The starting design is a 91-residue minibinder that lays its second helix across strands and loops of its target, the copper chaperone PCu(A)C. All structures and outcomes here are computed, so every statement about binding rests on prediction rather than experiment.

Target sequence: MSPFRRRALYGAGLAAALTAGTVLVGCGSDGPAAVARLSVVDSYIPAPASPGGMAAGYLTVRNTGAGSDELIAVRSPGASSVTMHRSTERTMEEVPSLPVPANGELQLARGGNHLMIMGWTKAPVVGDRLELELTFAKGETIAVQVPVESLTYRPGSK

Starting design: SDKIKIYKIRIKINKKMEKKLMKIWKKIKKKALKAIKELKEAGLIKAYEKLKGAYENTKDVYQEMLTEIMGEIKFNKKMARMQKIIEALNQ

Co-folded model of the target and the binder:
């Protein structure tokens, strides 16, 4: 690439200008606005301790794109309600959205952010799958078939 | 009304269950972590790995039970609020 572009971009003051919200874009074929590139991995639902009771849902939304997004809704034809939650050690709080950072991930995991699933159309047992449809703020919808697993299951242990 | 009373009773029961579960877990965690540390320092690697695995499985069960209990509390609070609104609108 041209040497003028490299010299113009490398300086402590230039980094500070970029963080202040000033963006200098090259001429001609500027790339499109930063977009998210989303996928869902490591999804699972531990079978509820009481048959047909509330269950937590876990998954990871990976974003390989330069744009961020937000998970704003989750629904399932197999449950009457799926809600998003943030946990601390002593509380859980329903939230309207969960952010998906650019070049990063949203992780829903035990002890952290999670889904609460209730009103099962059929009481879940280990080996069942529940369809979850994830809706993102920028318009993408991702459907995943989420396995119901034992209470001690850990993703990535094969 | 009776519906509101039922939701409030469920909240009270679940809050008691939450406190009891957390107290039991605190005792289990303290004893298990101490025993795991002692086995590792003694060089009893096979026993250490076995106890650590059991501890992690117990922790997973605790976390899921706590998540379910906390979810039940939140749900019954929501239902009590909705029922109170419905009854106010029917007056």
């Amino acid at each position: 690439m041209s040497p003028f572009r490299r010299r113009a971009l490398y300086g402590a003051g230039l980094a500070a200008a970029l963080t202040a919200g000033t963006v200098l874009v090259g001429c001609g074929s500027d790339g499109p606005a930063a977009v998210a590139r989303l996928s869902v991995v490591d999804s699972y639902i531990p079978a509820p301790a009481s048959p047909g009771g509330m269950a937590a849902g876990y998954l990871t939304v990976r974003n390989t794109g330069a744009g961020s997004d937000e998970l704003i809704a989750v629904r399932s034809p197999g449950a009457s309600s799926v809600t998003m939650h943030r946990s601390t050690e002593r509380t859980m709080e329903e939230v309207p959205s969960l952010p998906v950072p650019a070049n990063g991930e949203l992780q829903l995991a035990r002890g952290g952010n999670h889904l609460m699933i209730m009103g099962w159309t059929k009481a879940p047992v280990v080996g069942d799958r529940l369809e979850l449809e994830l809706t993102f703020a920028k318009g993408e919808t991702i459907a995943v078939q989420v396995p119901v697993e034992s209470l001690t299951y850990r993703p990535g242990s094969k | 009304s009776d519906k509101i009373k039922i939701y409030k009773i469920r909240i009270k029961i679940n809050k008691k269950m939450e406190k009891k579960l957390m107290k039991i877990w605190k005792k289990i965690k303290k004893k298990a972590l101490k025993a795991i540390k002692e086995l590792k320092e003694a060089g009893l690697i096979k026993a250490y790995e076995k106890l650590k695995g059991a501890y992690e499985n117990t922790k997973d069960v605790y976390q899921e039970m706590l998540t379910e209990i906390m979810g039940e509390i939140k749900f019954n609070k929501k239902m009590a609020r909705m029922q109170k609104i419905i009854e106010a609108l029917n007056q």

At one end of the helix, binder Glu56 and Asp60 form salt bridges with target Arg154, and Asp60 also pairs with target Arg110. Binder Glu64 lies against target Pro46 and Leu151, hydrogen-bonding to Tyr58 and pairing with Arg110. Further along, binder Met70 and Phe75 cover a patch that includes target Met54, Met92 and Met118. All substitutions are in the binder, each made on the running best, initially this design.

The mutant E56K, D60W, E68Y ranks lower than the starting design. It has no reliable pose, so its contacts are unknown. It removes both carboxylates that pair with target Arg154, along with the glutamate that bonds to the backbone of target Ala49, and any of these losses could contribute.

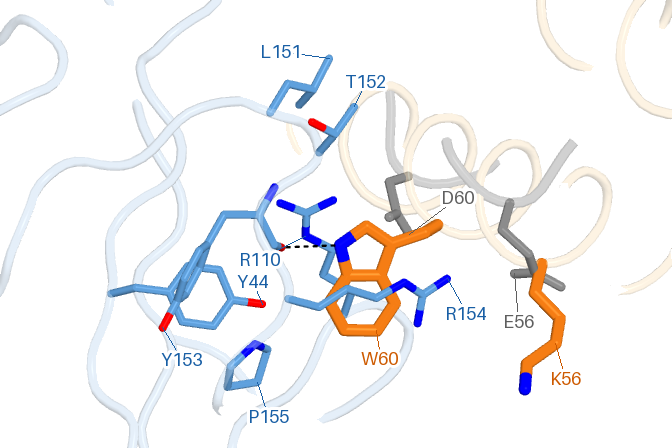
D60W and E56K near target Arg110, Thr152 and Arg154, with old side chains in gray, new ones in orange and target residues in blue. Here and below, any dashes link polar atoms that lie close in one sampled model; only those that persist from model to model count as bonds in the text.

Q63L with G71V also ranks lower, and the binder cannot be placed with confidence. In the running best, binder Gln63 only grazes target Arg110, and binder Gly71 lies just within reach of target Met54, Met92 and Met116. Having no side chain, glycine may let the helix approach these methionines more closely than valine would.

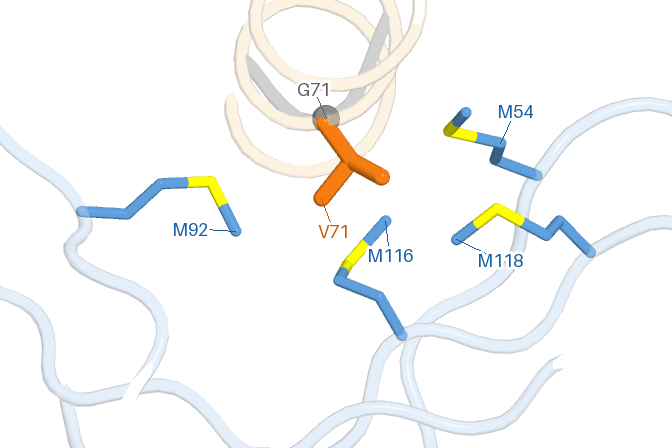
G71V laid onto the earlier design's pose, among target Met54, Met92, Met116 and Met118.

Combining M70Y and G71I lowers the rank, again without a dependable pose. Binder Met70 normally rests on target Thr91 and Met92. A rigid ring in its place, or a branched side chain at position 71, could crowd this surface.

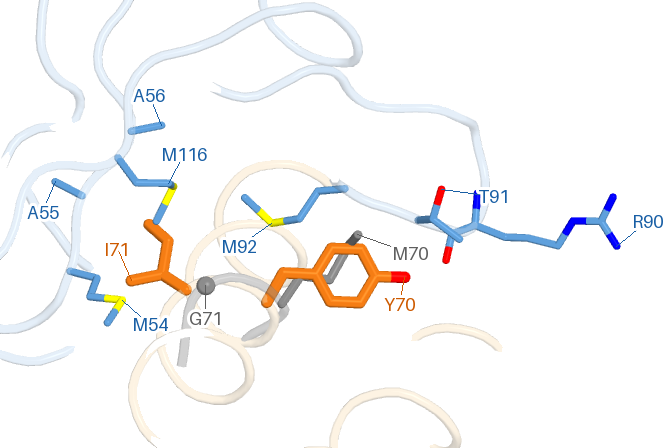
M70Y and G71I laid onto the earlier design's pose, near target Met54, Thr91, Met92 and Met116.

M17I with K74Y ranks higher and becomes the running best. Binder Lys74 touches target Met92 and bonds to its backbone, whereas the tyrosine spreads over target His85, Met92 and Glu94 and hydrogen-bonds to Glu94. Position 17, in the binder's first helix, makes no lasting target contact with either side chain. The ring's broader footprint is therefore the likelier cause, though it is not tested alone.

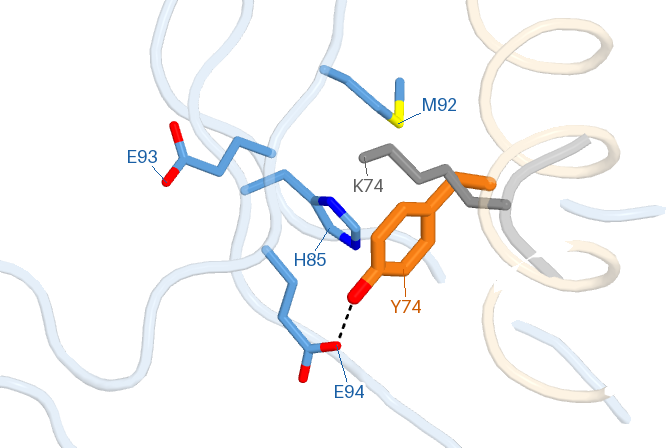
K74Y beside target His85, Met92, Glu93 and Glu94.

The M70I, F75L mutant ranks lower. Binder Ile70 keeps target Met92 but loses Thr91, binder Leu75 keeps target Met54 but loses Met118, and binder Tyr74 comes away from target Met92. Both replacements are hydrophobic, which suggests that this patch also demands reach and shape.

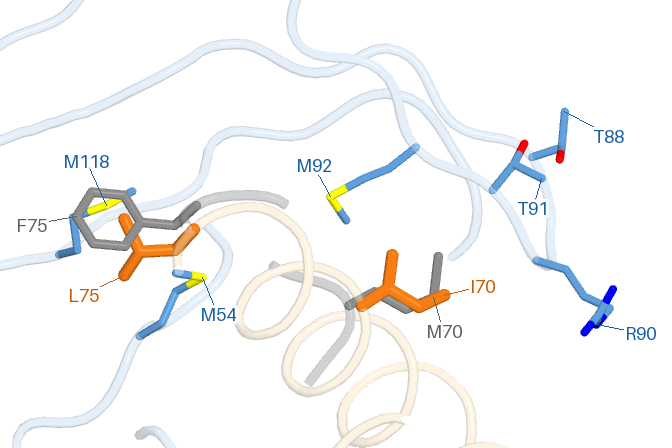
M70I and F75L with target Met54, Thr91, Met92 and Met118.

Together, E68R and K78M rank far lower, and no trustworthy pose emerges. In the running best, binder Glu68 sits on target Pro48 and Ala49, and binder Lys78 forms a salt bridge with target Glu94. This mutant alone cannot show which substitution does the damage.

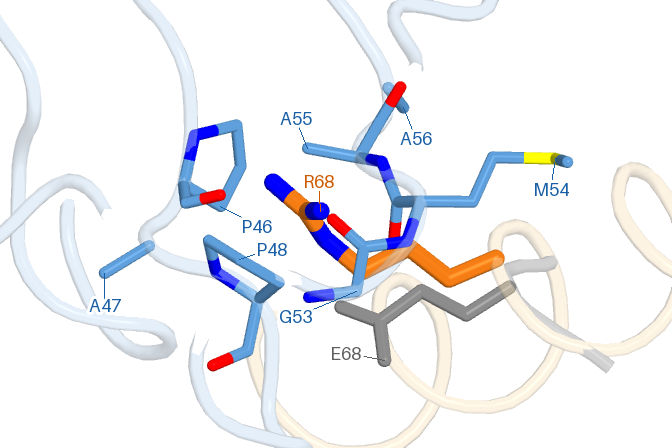
E68R laid onto the earlier design's pose, near target Pro46, Ala47 and Pro48.

E68R by itself ranks higher and is carried forward. Binder Arg68 stays against target Pro48 and exchanges the hydrogen bond to the Ala49 backbone for bonds to the backbone of target Pro46 and Ala47. A long side chain rich in hydrogen-bond donors plausibly suits these carbonyls, even though binder Glu64 and Tyr74 each lose some packing. The comparison points to K78M, and perhaps the missing salt bridge, as the liability in the preceding mutant.

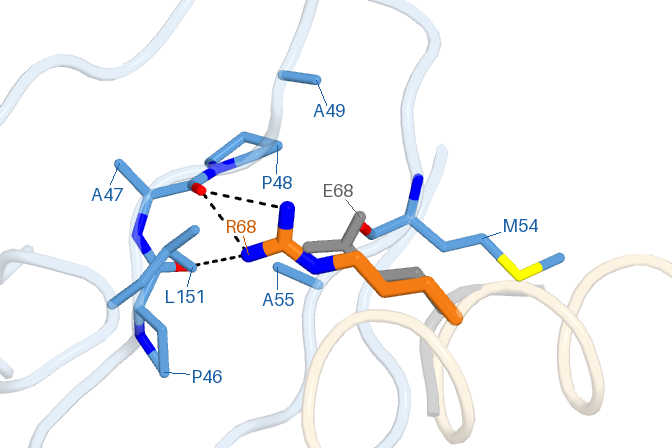
E68R with target Pro46, Ala47, Pro48 and Ala49.

With E56R, Q63Y and E64I, the design ranks far lower. Binder Arg56 brings a positive charge close to target Arg154, and binder Tyr63 shifts from target Arg110 to Gly111 and a hydrogen bond with Glu89. Binder Ile64 still touches target Pro46 and Leu151, but cannot hydrogen-bond to Tyr58 or form the salt bridge with Arg110. Repulsion and the lost polar bonds probably outweigh the new contacts.

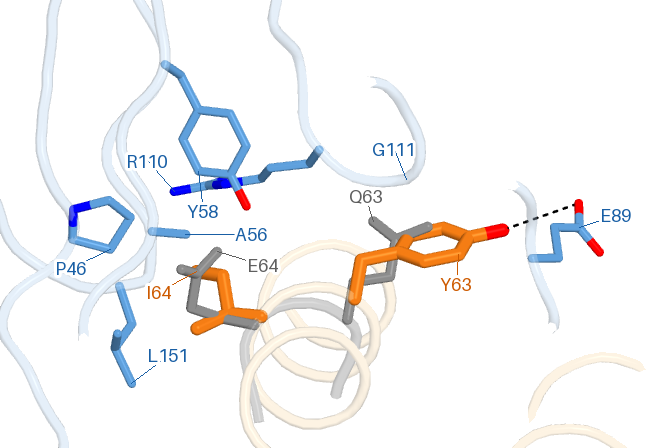
E64I and Q63Y near target Tyr58, Glu89, Arg110 and Gly111.

R68E paired with K78N ranks lower. Binder Glu68 returns to target Ala49, giving up the arginine's backbone bonds, while binder Asn78 finds no steady partner in place of target Glu94. The result agrees with the earlier evidence for both basic residues.

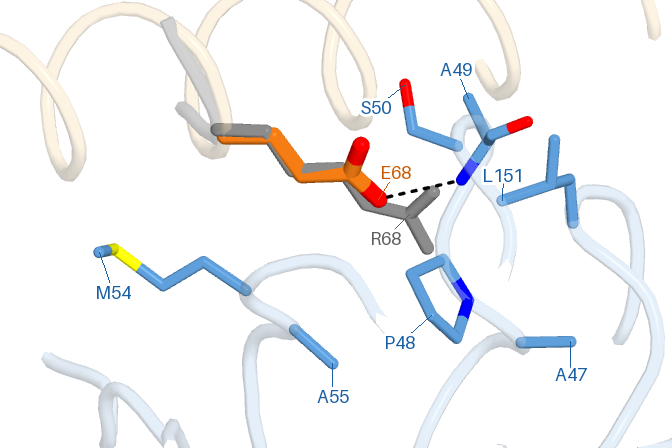
R68E beside target Ala47, Pro48 and Ala49.

The D60A, Y74L mutant ranks higher and takes over as the running best. Binder Ala60 still touches target Arg110, without the salt bridges to Arg110 and Arg154. Binder Leu74 leaves target His85 and Glu94 for Met92 and Glu93, and binder Thr67 now also meets target Met92. Better nonpolar packing around that methionine may account for the gain, but the substitutions are not separated. The charge of binder Asp60 is evidently dispensable in this combination.

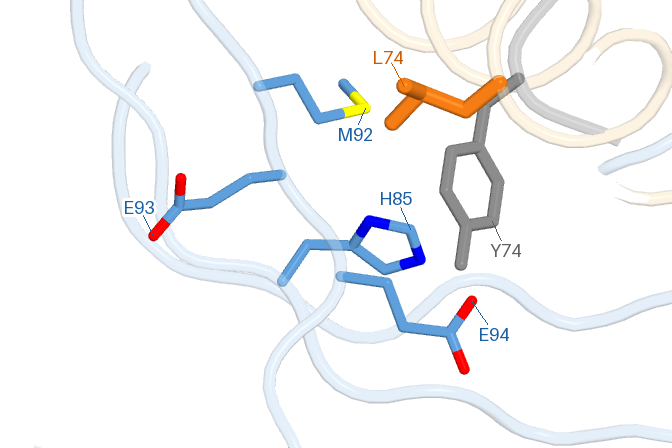
Y74L with target His85, Met92, Glu93 and Glu94.

Introducing E64Q, R68W and G71T sends the rank far lower. Binder Gln64 retains the hydrogen bond to target Tyr58 but lacks the charge to pair with Arg110. Binder Trp68 lies on target Pro48, Ala49 and Leu151 without the arginine's backbone bonds. Binder Thr71 presses on target Met54 and Met116 while binder Phe75 loses target Met118, possibly because bulk at position 71 displaces the helix.

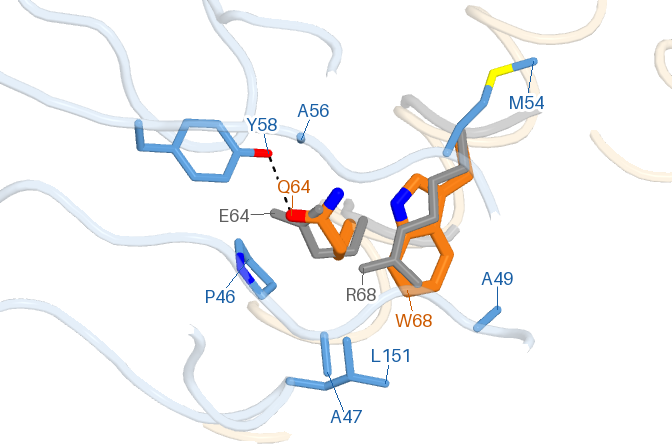
R68W and E64Q near target Pro46, Ala49, Tyr58 and Leu151.

D2I with A60L ranks about level with the running best and is not kept. Binder Leu60 extends the alanine's contact with target Arg110 to Thr152 and Arg154, and gains a backbone hydrogen bond with Arg110. Binder Glu56, however, loses its packing against target Arg154, which may offset this. Binder position 2 has no steady target contact before or after.

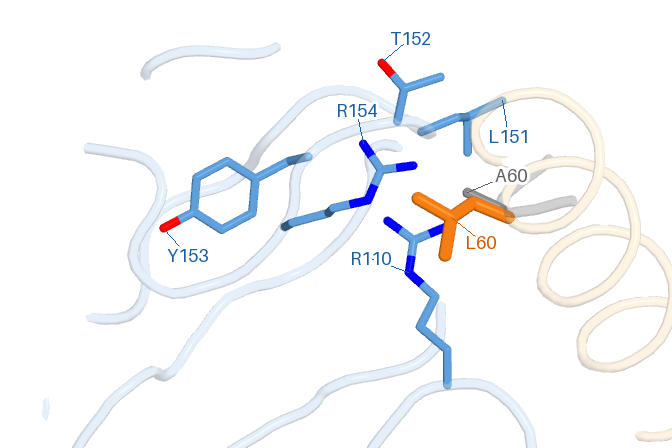
A60L among target Arg110, Thr152 and Arg154.

The combination I17M, M22R, A60L ranks higher, and all three substitutions are carried forward. Binder Leu60 makes the contacts just described, binder Val61 regains target Leu151, and the restored binder Met17 stays out of the interface. Where binder Met22 leans on target Arg90, the arginine hydrogen-bonds to the backbone of target Glu89, despite the like charge of Arg90 nearby. That bond may help, but no single substitution can be credited.

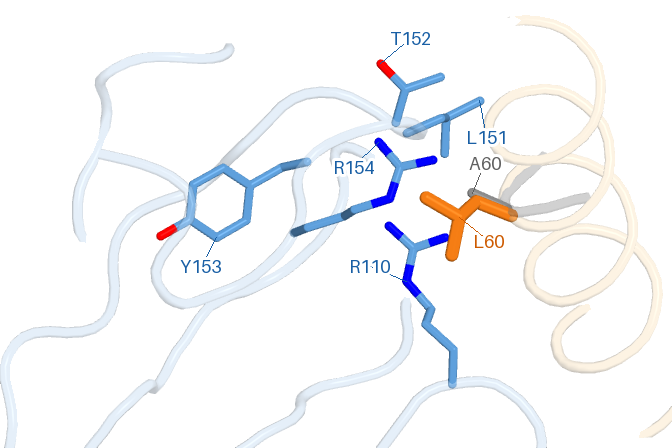
A60L with target Arg110, Leu151, Thr152 and Arg154.

A mutant bearing R22N, E56W and E64I ranks far lower and yields no convincing pose. It replaces binder Arg22, puts a large ring at the edge of the site, and removes binder Glu64, which here bonds to target Tyr58, Arg110 and the Ala56 backbone. Loss of that network is a likely contributor.

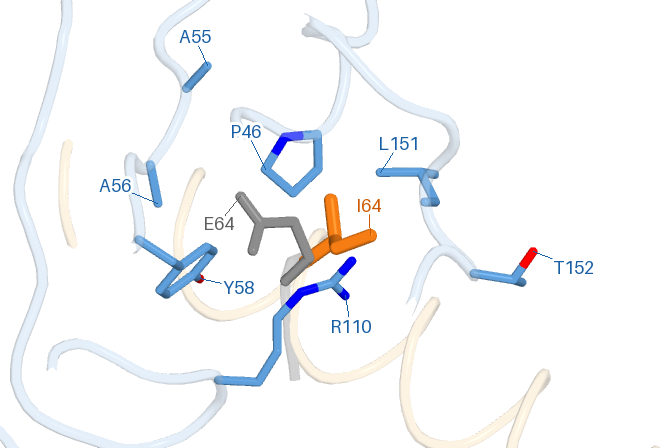
E64I laid onto the earlier design's pose, near target Ala56, Tyr58 and Arg110.

R68K with F75K likewise ranks far lower. Binder Lys68 only brushes target Ala49 and Ser50, suggesting that the backbone bonds need arginine's guanidinium group rather than simply a positive charge. Binder Lys75 keeps target Met54 but loses Met118, and brings a charge to a nonpolar patch.

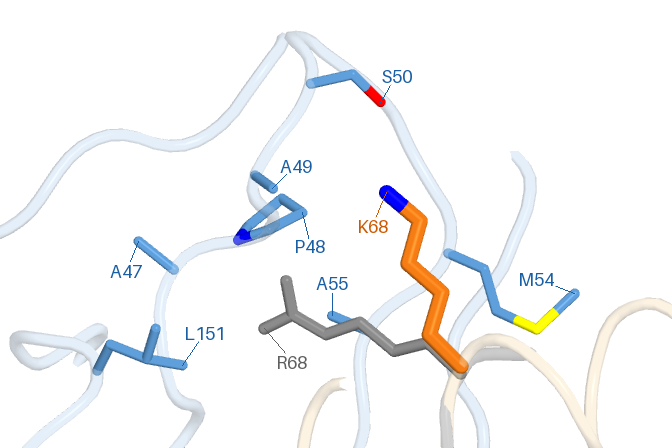
R68K beside target Ala47, Pro48, Ala49 and Ser50.

The L60Y, F75V mutant ranks lower. Binder Tyr60 keeps the leucine's partners and adds target Tyr153, and binder Val75 still reaches target Met54 and Met118, so these contacts do not explain the drop. The cause may be valine's smaller surface or the accompanying loss of the salt bridge from binder Glu64 to target Arg110.

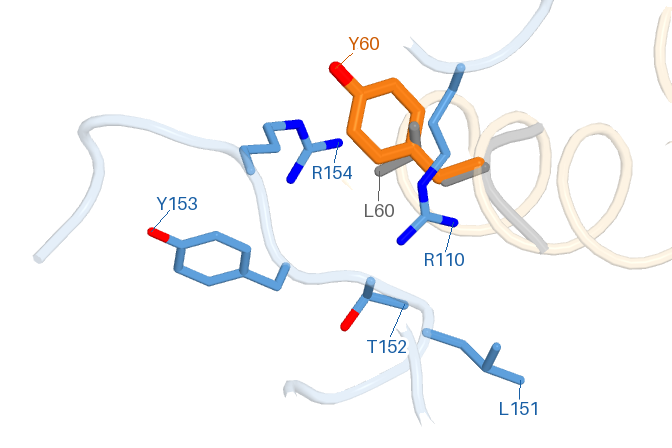
L60Y among target Arg110, Thr152, Tyr153 and Arg154.

R22E, N57D and E64A together rank far lower. Binder Glu22 and Asp57 replace hydrogen bonds with salt bridges, to target Arg90 and Arg154 respectively. Binder Ala64, however, scarcely reaches target Arg110 and Leu151, and binder Arg68 loses its backbone bonds. Charge pairs at the rim apparently cannot make up for losses at the centre.

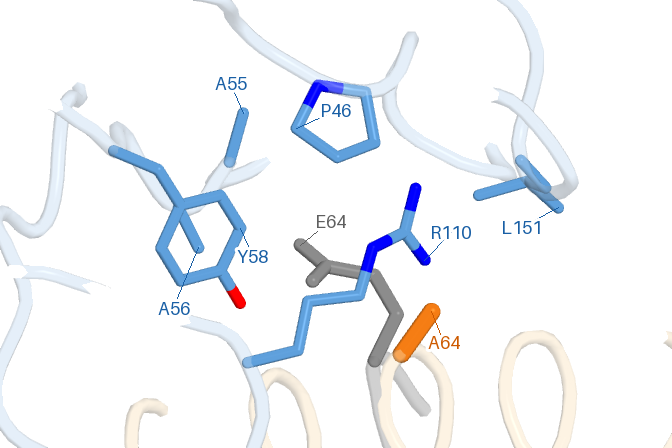
E64A with target Pro46, Tyr58, Arg110 and Leu151.

The best design overall differs from the start by M22R, D60L, E68R and K74L. It ranks far higher than the starting design, and its interface is predicted with confidence.

Final design: SDKIKIYKIRIKINKKMEKKLRKIWKKIKKKALKAIKELKEAGLIKAYEKLKGAYENTKLVYQEMLTRIMGEILFNKKMARMQKIIEALNQ

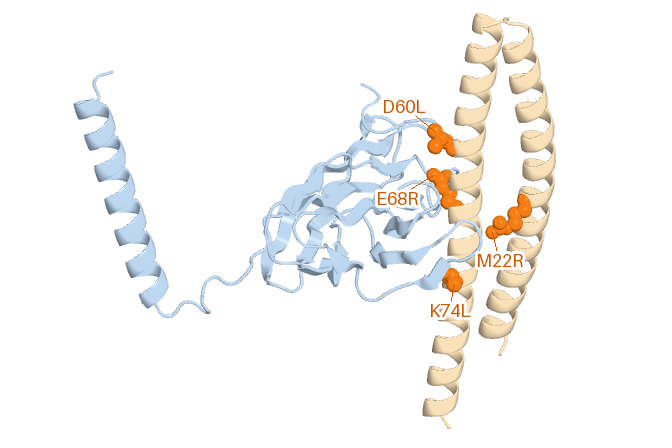
The final complex, with the target in pale blue, the binder in pale orange and side chains that differ from the start as orange spheres.

Against this target, the predictions favor a helix anchored by binder Glu64, which bonds to target Ala56, Tyr58 and Arg110, and binder Arg68, which bonds to the backbone of target Pro46 and Ala47. Arg68 is supported by a single substitution, and every mutant lacking Glu64 ranks far lower, though each carries other changes. Over the target's methionines, the preferred binder residues are the hydrophobic Met70, Leu74 and Phe75 around a small Gly71, with Lys78 pairing with target Glu94. Binder Leu60 and Arg22 are favored only as part of a combination.

The predictions argue against removing the charge at binder positions 64 or 78, adding branched side chains at 71, replacing the ring at 75 with a smaller or charged group, and placing a positive residue at 56 beside target Arg154. Most of these cautions are inferred from mutants with several substitutions.